Engineer: The target is a DUF6916 family protein from Pokkaliibacter, possibly just one domain of it: MTIPVDLSIVSHEDFHKVLGNTFVVENTGIECTLTSVSARKPHPDLPRTPFSLTFTSNSKAILPQGTYHLINPDLPDLSIFIVPIKEEQTGIVYQAVFN

The starting antibody Fv, with its heavy (HC) and light (LC) chains each numbered sequentially, is: VH: EVQLVESGGGLVQPGGSLKLSCAASGFTISFDIMHWVRQASGKGLEWVGRIILIFGRIATAYAASMRGRLTISRDDSKNTAFLQMNSLKSDDTAMYYCVIDDISKPEQWGQGTLVTVSS VL: DIVMTQSPLSLSVTPGEPASISCRSSQSLLRSDGDNNLEWYLQKPGQSPQPLIYLASKRSSGVPDRFSGSGSGTDFTLKIIRVEAEDAGTYYCMQVFQLPLTFGQGTRLEIK

Modelled complex:
Amino acid sequence: MTIPVDLSIVSHEDFHKVLGNTFVVENTGIECTLTSVSARKPHPDLPRTPFSLTFTSNSKAILPQGTYHLINPDLPDLSIFIVPIKEEQTGIVYQAVFN
Amino acid sequence: EVQLVESGGGLVQPGGSLKLSCAASGFTISFDIMHWVRQASGKGLEWVGRIILIFGRIATAYAASMRGRLTISRDDSKNTAFLQMNSLKSDDTAMYYCVIDDISKPEQWGQGTLVTVSS
Amino acid sequence: DIVMTQSPLSLSVTPGEPASISCRSSQSLLRSDGDNNLEWYLQKPGQSPQPLIYLASKRSSGVPDRFSGSGSGTDFTLKIIRVEAEDAGTYYCMQVFQLPLTFGQGTRLEIK
């Protein structure tokens, strides 16, 4: 049994390590690529630097917003809430926000 | 300044085992992503495997030809990574390099450690 | 696995003349952010490989500006404007687009 990554301890710096990597969205047949990592300014009242991610799929099929397992066999398993935010020529851009 | 020092190479008989070390030193070292690459004498370069620290976890990946015979591990208290090699064959004879992969800079290579597998 | 093919495999150049080395990948190395995950290395006799170019076209620190990288997608080129004696060695391209990382066969550069 694989313990999911604890999203409360992840940082934008970890995601920078895998910028451009491709993930299979489990049970969907869709692949997506981590295409951006955007950090905001630190704030003393926040437990971590807020950041957002975009994942861009290679399919025009639109996943409804929700939590998905993102699988790369060379990385730990991720379970991330994503929201479709725009359509591009060959796929859909999804956003994940971390406060 | 960053220095990578491989060690643990040497002469071993076929079927034997060796544990290679790659020690990183320096005040601001990023050791999160490290590869092992090998080169047989007079031959090209071949990727062996990688260890990564990400999301508070360790993950490894290995070349298909080496899978089942290798284990890459790390000891963060020593800034050292290891390559455990088992069931060695004569065609495993090569110079073994460790390579630190920093996403914002070109990879840094060590000087290599020689493994010779001979009867 | 991504196959990397270099040409020529051997090159003999008069000092001061240009040199050009080609690298072709079996699939695109172009990321969605516009960067190409291709690197060039020089291995001098008796030494470990030294970085020359990363992201297909960026020179590594300390690399003379007579070295330049170009190309995108599947076709890449390393050029040396005026070859010097110290440039002798074997040049490798490497893709860092996906695991396993793979290298070209190498191009041996000799100085006449």

Analyst: All structures and binding effects here are computed rather than measured, and may be mistaken.

Engineer: Can you tell me whether HC Ile54Leu/Ile103Met improves affinity for the target?

Analyst: No, predicted affinity drops sharply. HC Ile54, in CDR-H2, sits against target Asp14, Lys17, Val18, Leu75 and Pro76, while HC Ile103, in CDR-H3, meets His16 and Lys17. The mutant has no reliable pose. Both replacements stay hydrophobic, so shape may matter, but neither can be blamed alone.

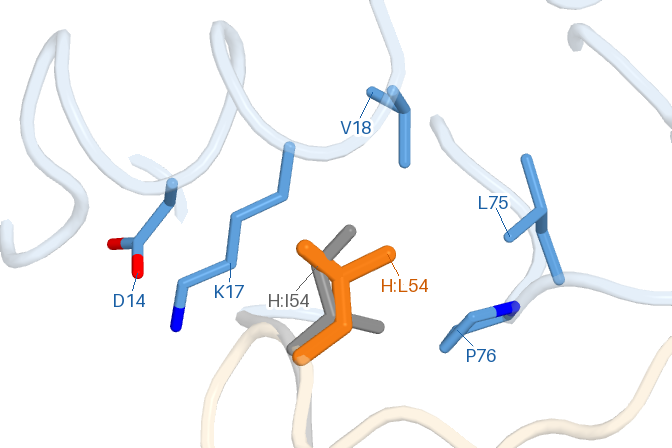
HC Ile54Leu by target Asp14, Lys17, Val18, Leu75 and Pro76, with the old side chain gray, the new orange and the target blue. Dashes in these pictures mark polar contacts in a single prediction; only those that persist from model to model count as bonds in the text.

Engineer: Characterise the effect of HC Arg57Asn with LC Leu99Ile.

Analyst: Very unfavourable: modelled binding suffers badly. HC Arg57 hydrogen-bonds to the backbone of target Ile3 and Pro4 and lies against Val5 and Pro76. LC Leu99, in CDR-L3, contacts target Asp74. The mutant's placement is uncertain. Asparagine probably lacks arginine's reach, though the LC mutation could contribute.

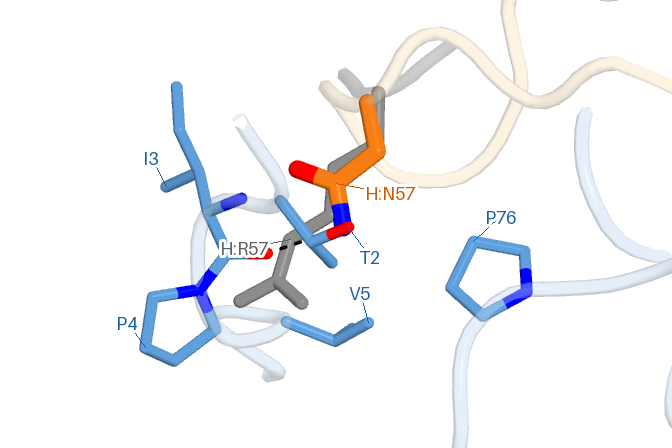
HC Arg57Asn by target Ile3, Pro4, Val5 and Pro76.

Engineer: Does LC Arg31Phe bind more tightly than the incumbent?

Analyst: No, less tightly, by prediction. LC Arg31, in CDR-L1, only grazes target Leu19, and phenylalanine yields no dependable pose. A rigid ring may fit poorly, but so faint a contact explains little.

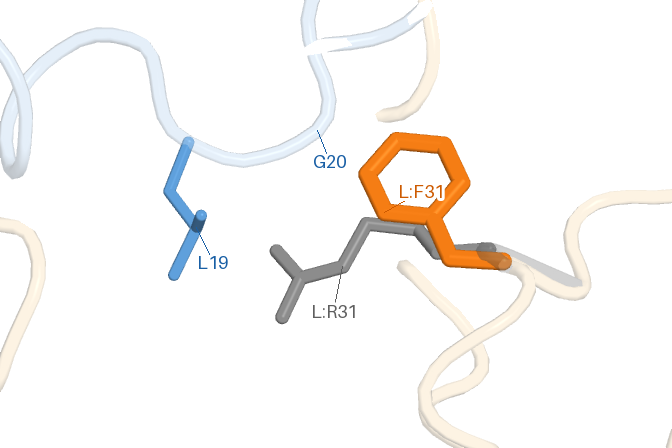
LC Arg31Phe, overlaid on the earlier pose, by target Leu19 and Gly20.

Engineer: Does LC Phe97Leu raise affinity?

Analyst: Yes, predicted affinity improves, making this the incumbent. The phenylalanine, in CDR-L3, has no consistent target contact, whereas leucine brushes target Gly20. A smaller side chain may let the loop settle better, though that touch alone hardly accounts for the gain.

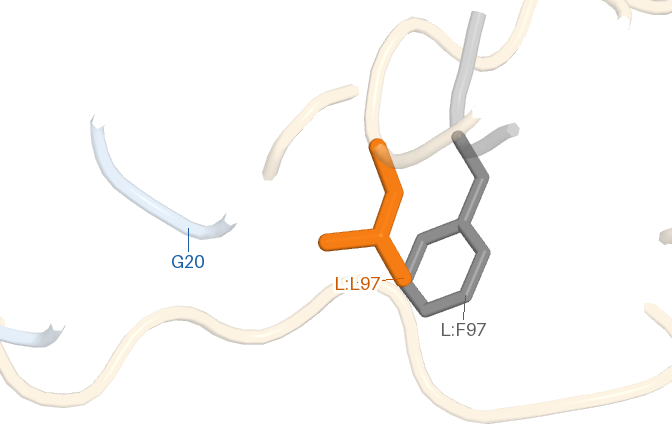
LC Phe97Leu by target Gly20.

Engineer: How would you characterise HC Ile54Trp?

Analyst: Strongly unfavourable for predicted binding. Isoleucine nestles between the target's helix at Asp14 to Val18 and its loop at Leu75 and Pro76. With tryptophan, no credible pose emerges, suggesting that the space cannot take so large a ring.

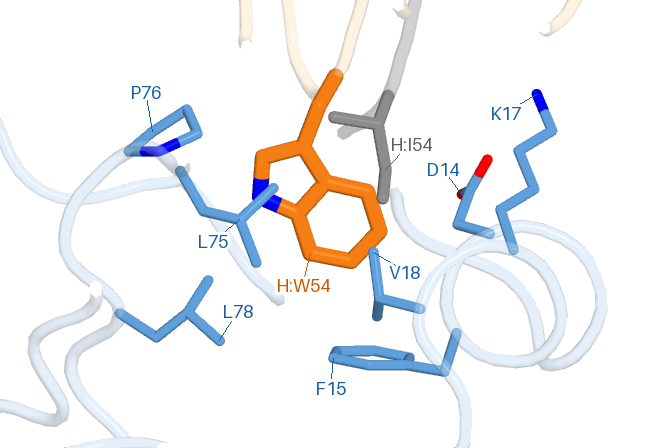
HC Ile54Trp by target Asp14, Lys17, Val18, Leu75 and Pro76.

Engineer: Is HC Ile54Asp/Ala59Gln a tighter binder than the incumbent?

Analyst: No, it is expected to bind far less tightly. HC Ile54 and Ala59 both rest on target Leu75 and Pro76, and the mutant cannot be placed reliably. Aspartate would bring charge to a largely nonpolar spot near target Asp14, and glutamine adds polar bulk. Either could be responsible.

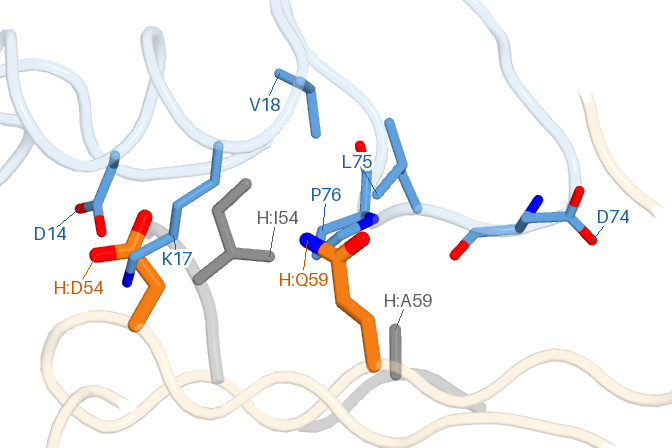
HC Ile54Asp/Ala59Gln, overlaid on the earlier pose, by target Asp14, Val18, Leu75 and Pro76.

Engineer: Tell me whether LC Arg31Met/Ser32Met improves affinity.

Analyst: Yes, computed affinity rises, and both mutations carry forward. LC Arg31 by now rests on target Leu19, and methionine extends that contact to Gly20. LC Met32 gives up serine's hydrogen bond to the target Thr35 backbone but stays against that residue. Flexible nonpolar side chains seem to suit this patch, though the credit cannot be divided.

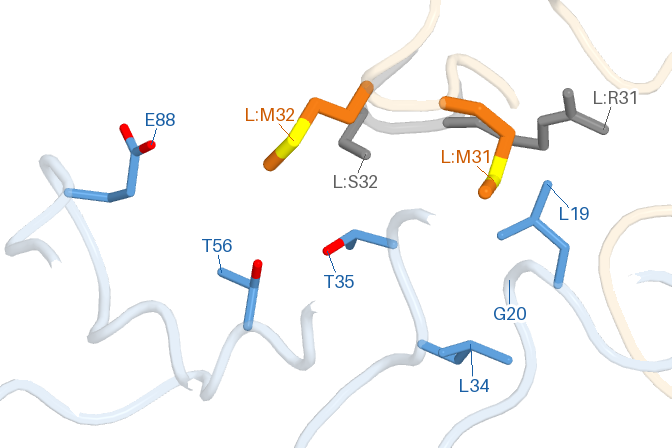
LC Arg31Met/Ser32Met by target Leu19, Gly20 and Thr35.

Engineer: What is the effect of HC Ile54Val with LC Met32Gly?

Analyst: Neutral: predicted binding is essentially unaltered, so the incumbent stays. HC Val54 keeps target Asp14, Lys17 and Pro76 but loses Val18, and LC Gly32 scarcely reaches Thr35. Valine branches at the beta carbon like isoleucine, which may be why it is tolerated.

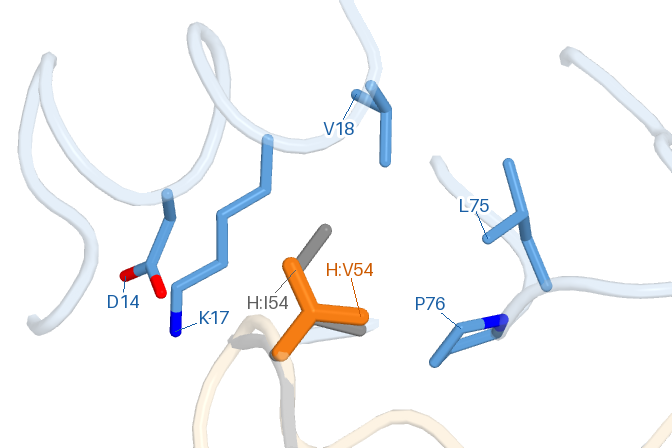
HC Ile54Val by target Asp14, Lys17, Val18 and Pro76.

Engineer: Does LC Leu99Asn hold the target more tightly than the incumbent?

Analyst: No, less tightly in the model. Leucine lies against target Asp74, while asparagine makes only glancing contact. Even beside a charged residue, nonpolar packing appears more useful here than a polar amide.

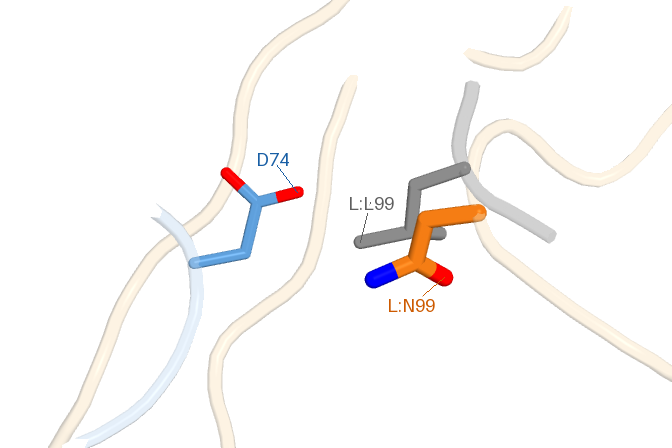
LC Leu99Asn by target Asp74.

Engineer: Is affinity improved by HC Asp102Gly/Ile103Lys?

Analyst: No, predicted affinity is about steady, and the incumbent remains. Neither residue at HC 102 makes lasting target contact. HC Lys103 retains target His16 but loses Lys17. Its long hydrocarbon stem may partly stand in for isoleucine.

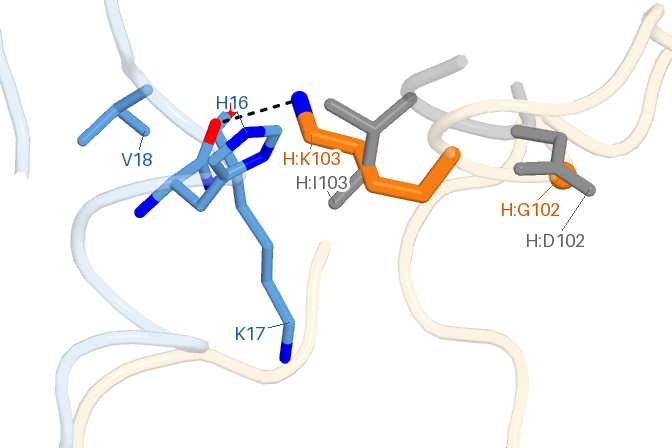
HC Asp102Gly/Ile103Lys by target His16, Lys17 and Val18.

Engineer: Characterise HC Ile52Asn with LC Leu97His.

Analyst: Highly unfavourable: expected binding falls steeply. HC Ile52, in CDR-H2, contacts target Leu75, and LC Leu97 skims Gly20 and Asn21. The mutant has no trustworthy pose. Both mutations replace aliphatic side chains with polar ones, plausibly weakening the packing, but their effects are inseparable.

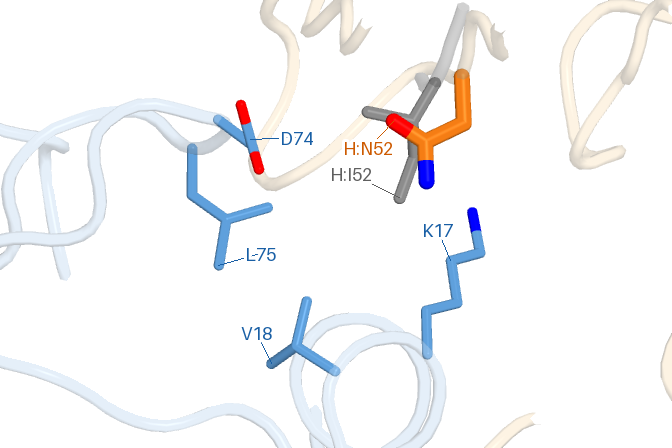
HC Ile52Asn by target Lys17, Val18, Asp74 and Leu75.

Engineer: Does HC Leu53Glu bind more tightly than the incumbent?

Analyst: No, far less tightly, as modelled. The backbone hydrogen bond from HC 53 to target Lys17 survives. However, HC Asp32 loses its salt bridge and packing with that lysine, and HC Ile54 loses its contact with it too. The added negative charge may disturb the arrangement around Lys17 instead of securing it.

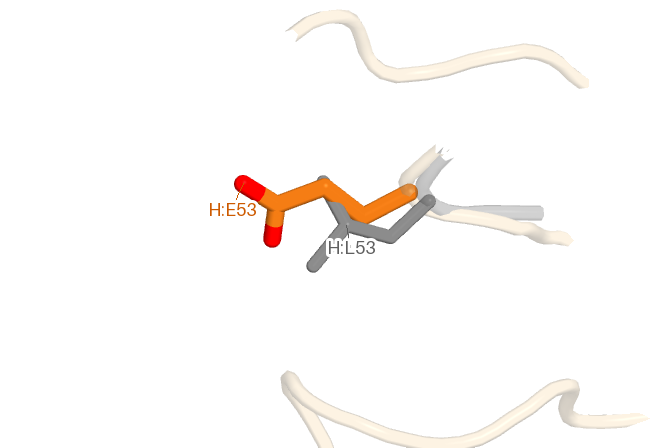
HC Leu53Glu, with no target residue near enough to draw.

Engineer: Can you say whether HC Ile103Lys with LC Met31Leu improves affinity?

Analyst: Yes, predicted affinity improves, and this becomes the incumbent. Like their predecessors, HC Lys103 contacts target His16 and Lys17, and LC Leu31 contacts Leu19 and Gly20. What is new is a hydrogen bond from LC Gln98 to the target Gly20 backbone. The light chain may be better seated, but neither mutation is tested alone.

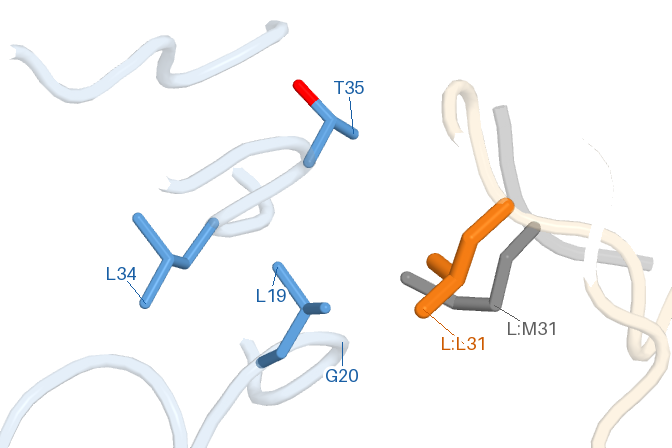
LC Met31Leu by target Leu19, Gly20, Leu34 and Thr35.

Engineer: Describe the effect of HC Ile33Gln with LC Met32Gly.

Analyst: Unfavourable: computed binding suffers. At HC 33, in CDR-H1, packing against target Lys17 fades to a light touch. LC Gly32 trades methionine's packing on target Thr35 and Val93 for a hydrogen bond between its backbone and that of Thr35, while HC Ile54 regains Leu75. Glycine's earlier tolerance casts suspicion on the glutamine, but the background differs and the Val93 contact could matter.

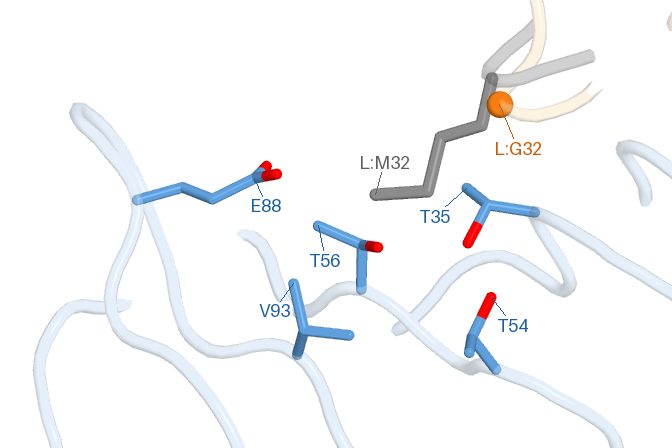
LC Met32Gly by target Thr35 and Val93.

Engineer: Is LC Gln98Thr tighter than the incumbent?

Analyst: No, it is predicted to bind about as tightly, so glutamine stays. The shorter threonine loses the hydrogen bond to the target Gly20 backbone and only just reaches that residue. This bond therefore seems dispensable, and is a doubtful explanation for the earlier gain.

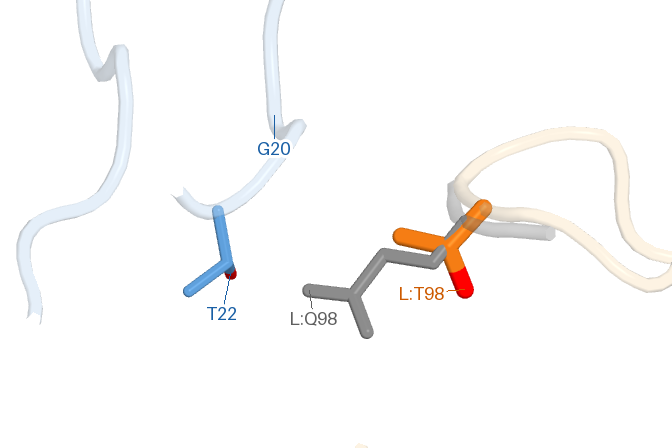
LC Gln98Thr by target Gly20 and Thr22.

Engineer: Does HC Phe55Leu/Lys103Asp improve affinity?

Analyst: No, predicted affinity drops heavily. HC Phe55, in CDR-H2, sits among target Val5, Val10, Asp14, Phe15, Pro76 and Leu78, with its backbone hydrogen-bonded to Asp14. HC Lys103 lies against target His16 and Lys17. No convincing pose remains. Leucine may underfill the hydrophobic pocket, and aspartate lacks lysine's long stem, so either could be costly.

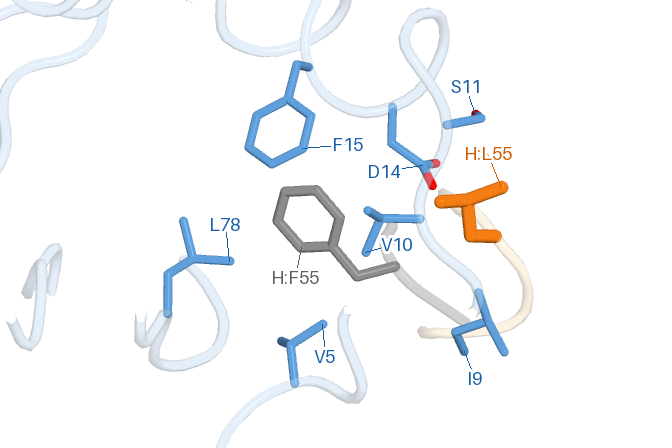
HC Phe55Leu, overlaid on the earlier pose, by target Val5, Val10, Asp14, Phe15 and Leu78.

Engineer: Which design is best overall?

Analyst: The one carrying HC Ile103Lys and LC Arg31Leu/Ser32Met/Phe97Leu. It is predicted to bind far better than the start, with a confidently modelled interface: VH: EVQLVESGGGLVQPGGSLKLSCAASGFTISFDIMHWVRQASGKGLEWVGRIILIFGRIATAYAASMRGRLTISRDDSKNTAFLQMNSLKSDDTAMYYCVIDDKSKPEQWGQGTLVTVSS VL: DIVMTQSPLSLSVTPGEPASISCRSSQSLLLMDGDNNLEWYLQKPGQSPQPLIYLASKRSSGVPDRFSGSGSGTDFTLKIIRVEAEDAGTYYCMQVLQLPLTFGQGTRLEIK

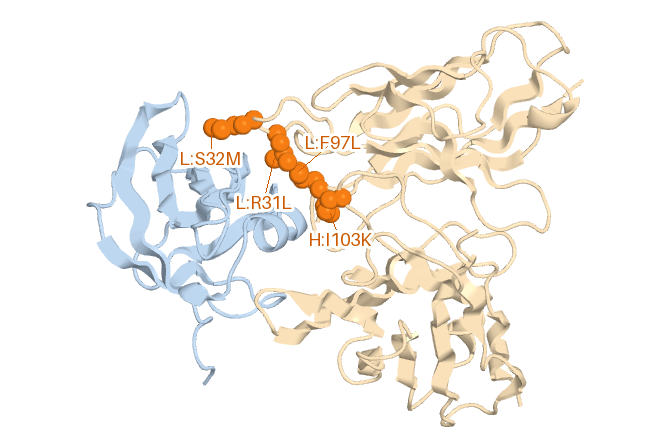
The final complex, target pale blue and binder pale orange, with side chains that differ from the start as orange spheres.

Engineer: What does this target want from a binder?

Analyst: The predictions favour keeping the CDR-H2 core: aromatic Phe55 in the hydrophobic pocket, beta-branched isoleucine or valine at 54, nonpolar Ile52 and Leu53, small Ala59, and Arg57 reaching the target's N-terminal backbone. Much of that evidence comes from paired mutations. Around target Lys17, they favour retaining the HC Asp32 salt bridge, with HC Ile33 and lysine or isoleucine at HC 103 alongside.

The predicted gains all involve the light chain, with aliphatic residues at LC 31 and 97 facing target Leu19 and Gly20. Methionine suits LC 32 and leucine suits LC 99, while LC 98 is more forgiving. The clearest things to avoid are tryptophan at HC 54, glutamate at HC 53, phenylalanine at LC 31 or 97, and asparagine at LC 99.